# A minibinder against a Pseudomonas inhibitor of cysteine peptidase

The surface covered by this 73-residue minibinder combined a short helical turn, exposed strands bearing basic side chains, and a loop displaying proline and tryptophan. It belonged to the inhibitor of cysteine peptidase from an unclassified Pseudomonas. Every structure and binding effect described here was computed, not measured.

Target sequence: MNTLLSRCGLGLGIVALAACTGHGPGPQRTVSLSKQSQCPLPLVVGQHVDLKLPSLPTSGFRWKVVDAAPGVLQSLGPEVYTDPEDAGLVGGNGQSLWRFKAIAAGQAHLKLVSQQPWAPEVKPVDTFDCAVVVK

Starting binder: PPIPFPKTLEQHRELFELLKEESNLKNGEEYERYIDEGDEEGVYNYLKEMRNKSNDPDYYILFMMMKEFLKSR

Predicted complex (target, then binder):
């Protein structure tokens, strides 16, 4: 996808319709989500979401999905963890990835907490809470 | 402050079962056999292998807890 111009028509695989409001190449089938500042997150039914968060399971902290935006998002699989050395990450944390699909119009929350699994009554050390708006 | 780590192999088994309820951890038959046999090195090597093969963060947690258990003996 080495396009220099987003106005290239069908010959370069870029759709030049009003739908070109995304990241440029083709329809945005997957939205990358990694920061609270991206929320509220606008989605369209059928889009996928890749949620990536810094993750520290080697210190005993585990992300738990506490609100999965039910009826609005559908999980596409289990959490996938990448160790920092394998991911080429700077700063020492690994990364966790969750994949979802927007399955219905509506608004809901995708909410996760990071905590030690043997101490669920202790306050989480981190929280991610993202309002998703699907149309 | 540090939260108490499992201090016996049975407590490691309990942690595995807790994690399994909310994750996609595989059947732990080999793990459970090592636990039942008291084979600490077997548990360590199994979890090391699973951590290396798996993209599941829970194997990283289990391996680190077993590693700390062995250091504390």
């Amino acid at each position: 996808m080495n396009t220099l111009l987003s106005r290239c028509g069908l010959g370069l695989g870029i759709v030049a319709l009003a739908a070109c409001t995304g990241h440029g190449p083709g329809p945005q089938r997957t939205v990358s989500l990694s920061k609270q500042s991206q929320c509220p997150l606008p989605l369209v039914v059928g889009q996928h979401v890749d949620l990536k968060l810094p993750s520290l399971p080697t210190s005993g902290f585990r992300w738990k999905v506490v609100d999965a935006a039910p009826g609005v998002l559908q999980s596409l699989g289990p959490e996938v963890y990448t160790d920092p050395e394998d991911a080429g990450l700077v700063g020492g944390n690994g990364q966790s990835l969750w994949r979802f699909k927007a399955i219905a119009a509506g608004q809901a929350h995708l909410k996760l907490v990071s905590q030690q699994p043997w101490a669920p009554e202790v306050k989480p050390v981190d929280t991610f809470d993202c309002a998703v708006v699907v149309k | 402050p540090p939260i108490p780590f499992p201090k016996t192999l049975e407590q490691h088994r309990e942690l595995f079962e807790l994690l399994k309820e909310e994750s996609n951890l595989k059947n732990g038959e080999e793990y459970e056999r090592y636990i039942d046999e008291g084979d600490e090195e077997g548990v360590y090597n199994y979890l090391k292998e699973m951590r290396n093969k798996s993209n599941d963060p829970d194997y990283y947690i289990l391996f680190m807890m077993m590693k700390e258990f062995l250091k504390s003996r």

Binder helix 4 lay across the target's P57, T58 and R62, while helix 1 reached R62, K64, P117 and W118. The binder's N-terminal loop also met W118, and the loop preceding helix 4 ran alongside target V80 and Y81. Each variant was made from the running best, initially the starting design, and compared with it. All mutations were in the binder.

## Helices 1 and 4

Our model suggested that M65F did not affect recognition of the target. The helix 4 methionine had rested against target W118, whereas phenylalanine found no stable partner, so that contact appeared dispensable.

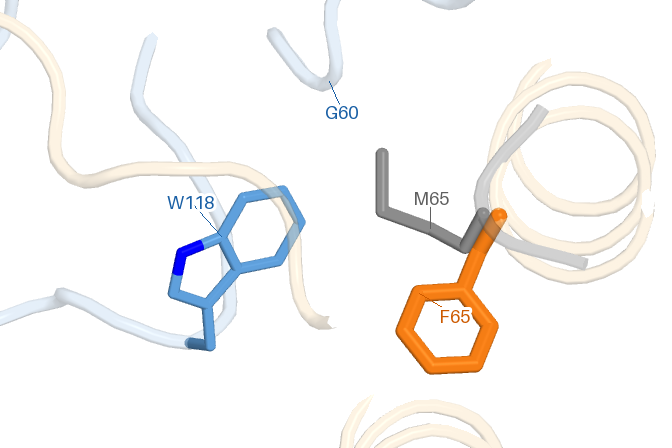
M65F near target G60 and W118, with the old side chain gray, the new one orange and target residues blue. Dashes in these pictures mark polar contacts in a single prediction; the text counts only contacts that most of the models share.

The L18F/D58Y variant was predicted to bind far worse. In helix 1, L18 had touched target P117, and in helix 4, D58 had formed a salt bridge with target R62. The mutant could not be placed reliably. Added bulk at either site or the lost charge could have been responsible.

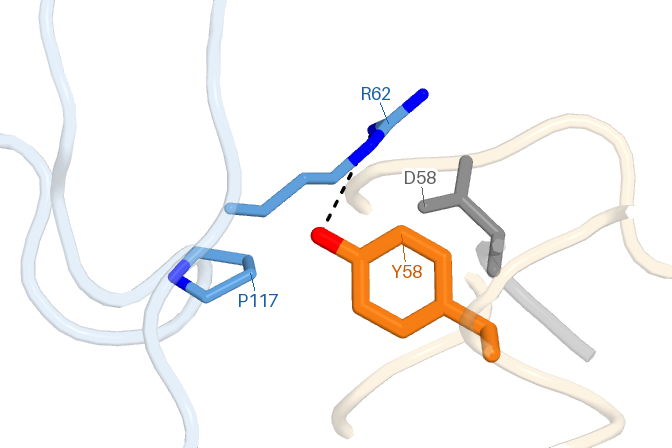
D58Y with target R62 and P117.

In this binder, D58E with M64Q left predicted binding essentially unaltered. Glutamate preserved the bridge to target R62, although its longer side chain approached the like-charged target E79. Glutamine lay against target T58, as methionine had. Neither mutation was kept.

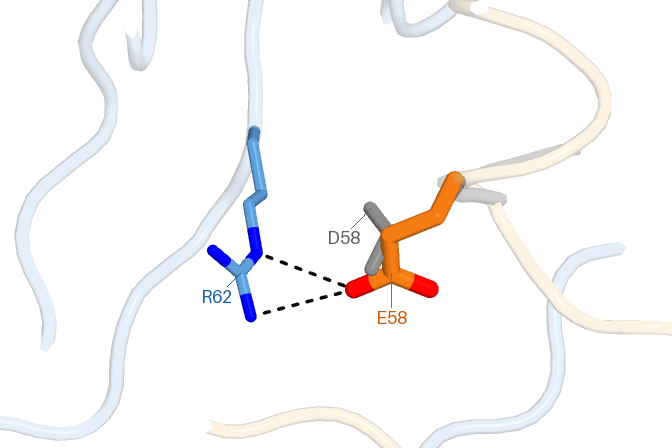
D58E beside target R62.

## The target's exposed strands

Our model suggested that N24Q with N55F made little difference to recognition. Both binder loop residues retained their partners: position 24 met target P78, while position 55 touched target V80 and hydrogen-bonded to Y81. That bond joined backbone to backbone, which probably explained its tolerance of such a different side chain.

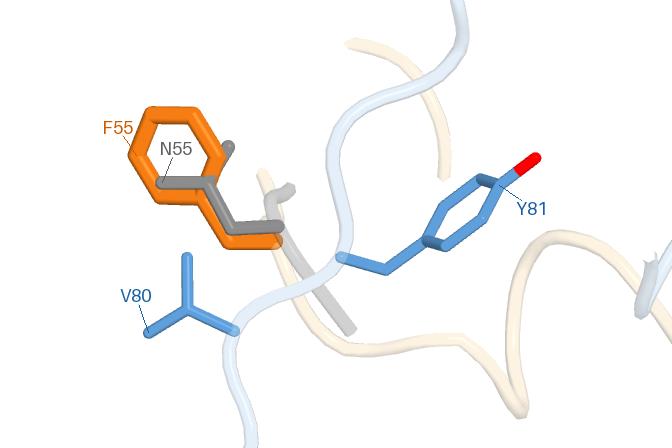
N55F alongside target V80 and Y81.

The E22F variant was predicted to bind worse. E22, in helix 1, had made salt bridges with target R62 and K64, plus a hydrogen bond to R62 involving backbone. Phenylalanine offered no countercharge, and the complex became uncertain.

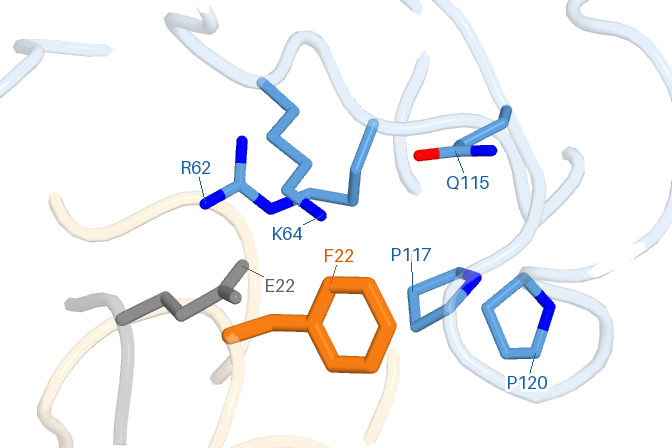
E22F among target R62, K64, Q115, P117 and P120.

E22Q also reduced predicted binding and left no dependable arrangement. Glutamine keeps roughly the size of glutamate and can still hydrogen-bond, so the two substitutions together pointed to a need for negative charge opposite this basic patch.

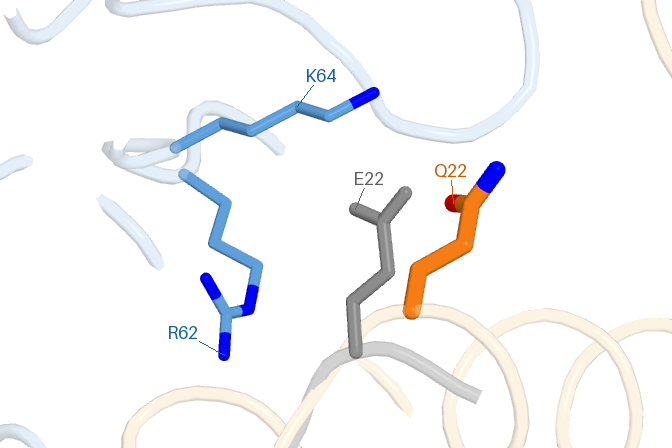
E22Q facing target R62 and K64.

## The binder's loops and the face of helix 4

Our model suggested that P4Y with S23T hindered recognition. These loop residues had only grazed target W118 and R62, respectively, and the mutant's placement was unclear. Such light contacts did not explain the decline, though losing proline might have loosened the N-terminal loop.

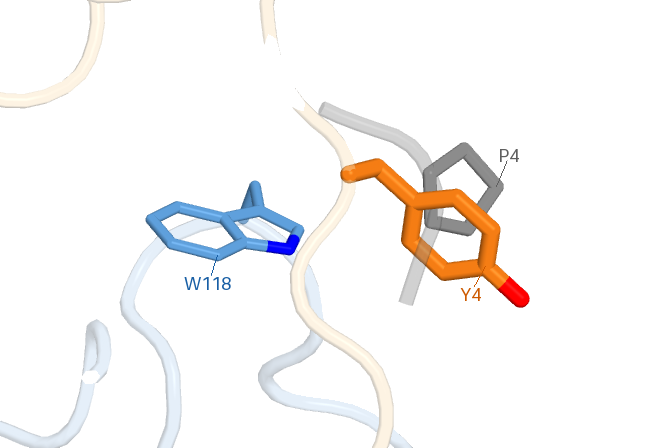
P4Y near target W118.

The M64R variant was expected to bind about as well. Methionine had lain against target T58, while arginine merely brushed T58 and S59. Close contact here seemed to contribute little.

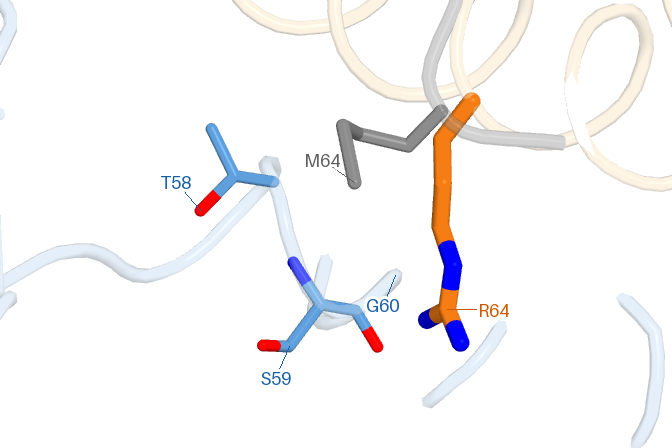
M64R near target T58, S59 and G60.

In this binder, P57D with I61L sharply reduced predicted binding. The binder's P57 had nestled against target P57, E79 and Y81, and I61 against target P57 and R62. No trustworthy complex emerged. Replacing a proline ring with an acid near E79 was a plausible cause, but the two helix 4 mutations were not separated.

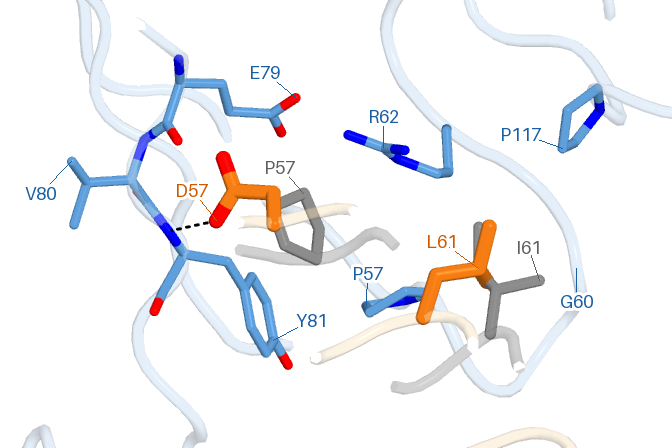
P57D and I61L with target P57, G60, R62, E79, V80, Y81 and P117.

Our model suggested that I61V hindered recognition. Valine is one methylene smaller than the isoleucine that had contacted target P57 and R62. The binder's position became ill-defined, perhaps because the shorter side chain underfilled this central site.

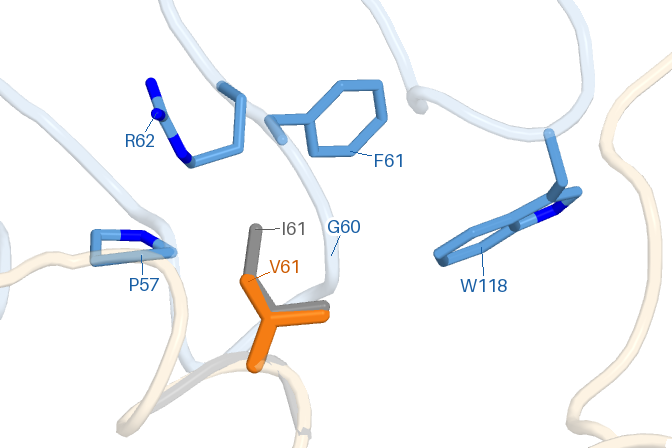
I61V among target P57, G60, F61, R62 and W118.

The L18V/Y60K variant was predicted to bind far worse, with no credible docking. L18 had met target P117, and Y60 in helix 4 had spread across target P57, T58, Y81 and D83. A flexible lysine would hardly reproduce that broad aromatic surface, although shortening L18 could also have mattered.

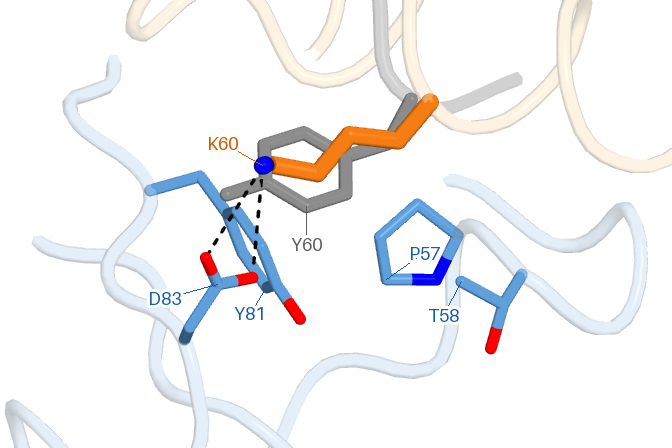
Y60K with target P57, T58, Y81 and D83.

P4L together with D58N reduced predicted binding and left the interface unresolved. P4 had only skimmed target W118, whereas D58 had paired with target R62. Asparagine preserves aspartate's shape without its charge, suggesting that the salt bridge mattered, but the missing proline offered another explanation.

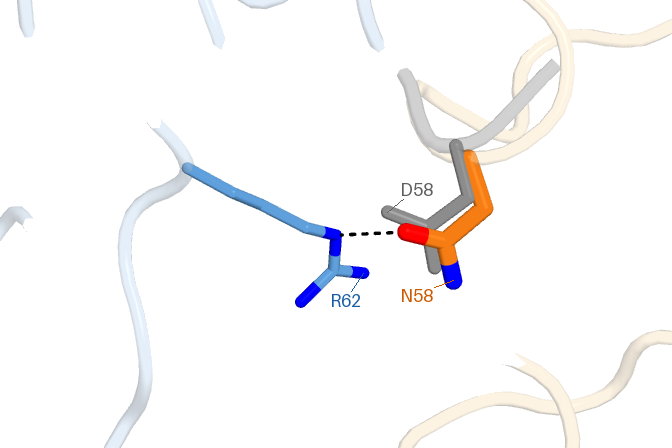
D58N opposite target R62.

Our model suggested that N55T with M64Q enhanced recognition, and this pair became the running best. T55 kept the contact with target V80 and the backbone bond to Y81, and Q64 still met target T58. The unchanged partners did not explain the gain. Beta-branched threonine might have favored an extended backbone beside the target strand, but neither mutation was tested alone.

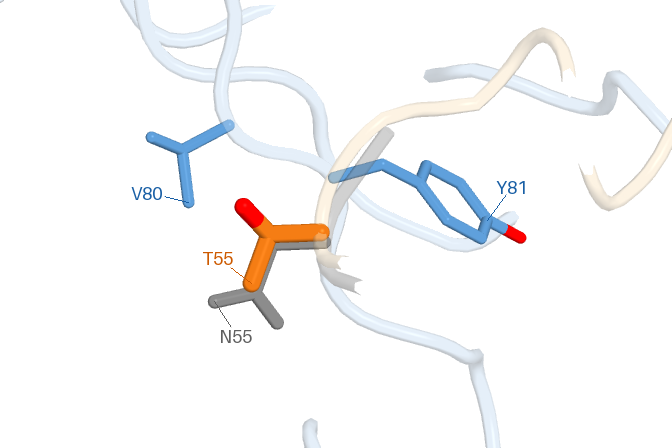
N55T alongside target V80 and Y81.

## Around the target's W118 loop and R62

The P2Q variant was predicted to bind about as well as this new running best. Neither proline nor glutamine held a persistent target contact near the binder's N terminus, and proline stayed.

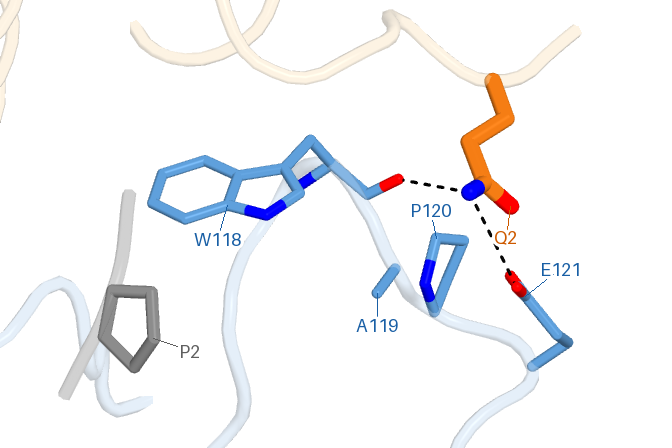
P2Q near target W118, A119, P120 and E121, with the old binder superposed on the new pose.

In this binder, I3K boosted predicted binding and was carried forward. In the running best, isoleucine had made only glancing contact with target W118. K3 formed a salt bridge with target E121, touched A119 and made a hydrogen bond to Q116 involving backbone. Binder P2 now reached target F61 and binder F5 reached S59 and G60, while M65 left W118. The new charge pair probably helped seat the whole N-terminal loop.

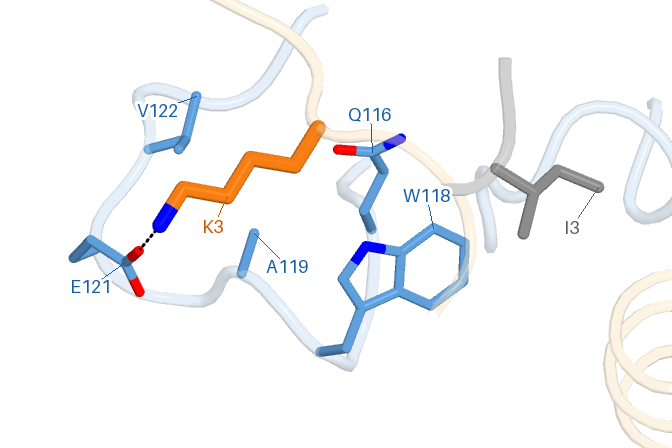
I3K among target Q116, W118, A119, E121 and V122, with the old binder superposed on the new pose.

Our model suggested that P6I with D58E hindered recognition. P6 had rested on target W118, but isoleucine made no lasting contact. E58 kept the bridge to target R62 while losing close packing there and approaching target E79. Binder P1 picked up target V122, but P2 lost target F61, F5 lost target S59, and P4 lost its backbone hydrogen bond with W118. Since D58E had been tolerated in another pairing, a disturbed N-terminal loop seemed the likelier cause, though unproven.

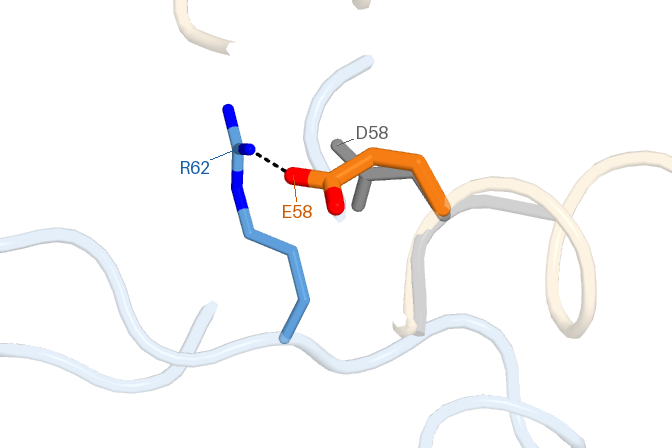
D58E next to target R62.

The I61L/M65A variant was predicted to bind better and became the running best. Leucine retained isoleucine's contacts with target P57 and R62 and extended to G60, P117 and W118. Position 65 had no steady partner before or after. Binder P57 gained contact with target R62, while in helix 1, L15 lost target P117, L19 lost R62, and E22 lost its bridge to R62. Leucine's different branching may have filled the site better, with alanine possibly making room, so the gain belonged to the pair. It also made P57D the stronger suspect in the earlier decline involving I61L.

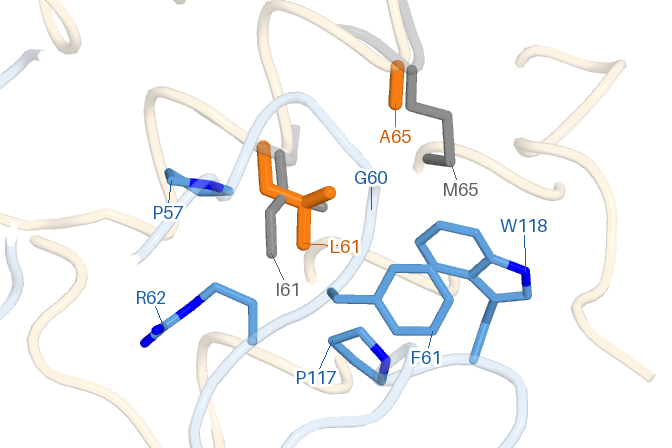
I61L and M65A with target P57, G60, F61, R62, P117 and W118.

## What this surface asks of a binder

The best design overall carried I3K, N55T, I61L, M64Q and M65A. It was predicted to bind far better than the start, with a confidently modelled interface.

Final binder: PPKPFPKTLEQHRELFELLKEESNLKNGEEYERYIDEGDEEGVYNYLKEMRNKSTDPDYYLLFQAMKEFLKSR

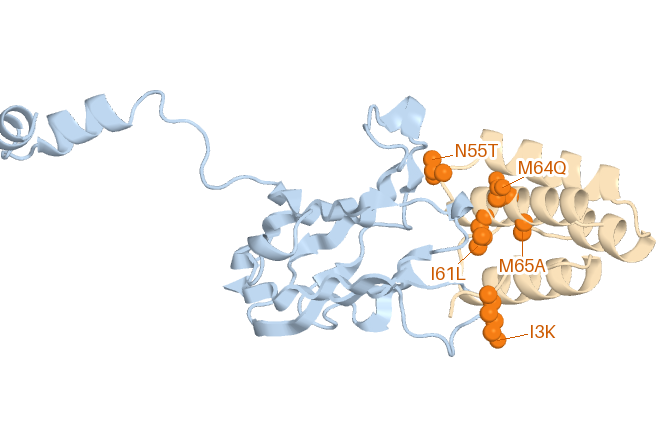
The final complex, with the target pale blue, the binder pale orange and side chains differing from the start shown as orange spheres.

The predictions favored a nonpolar core flanked by complementary charges. At its center, binder L61, accompanied by A65, spanned target P57, R62, P117 and W118. Binder P57 and Y60 laid their rings against target P57 and Y81, while L15, L18 and L19 covered the target's P117–W118 loop.

Around that core, the preferred residues were glutamate at binder position 22 for target K64, aspartate at 58 for target R62, and lysine at 3 for target E121. Binder P4, F5 and P6 held the N-terminal loop against W118, and T55 paired its backbone with target Y81. Positions 2, 55, 64 and 65 tolerated varied side chains.

The clearest things to avoid were neutralizing E22 and shrinking position 61. On the less direct evidence of paired mutations, the predictions also favored keeping the charge at 58, the leucine at 18, the aromatic ring at 60 and the prolines at 4, 6 and 57.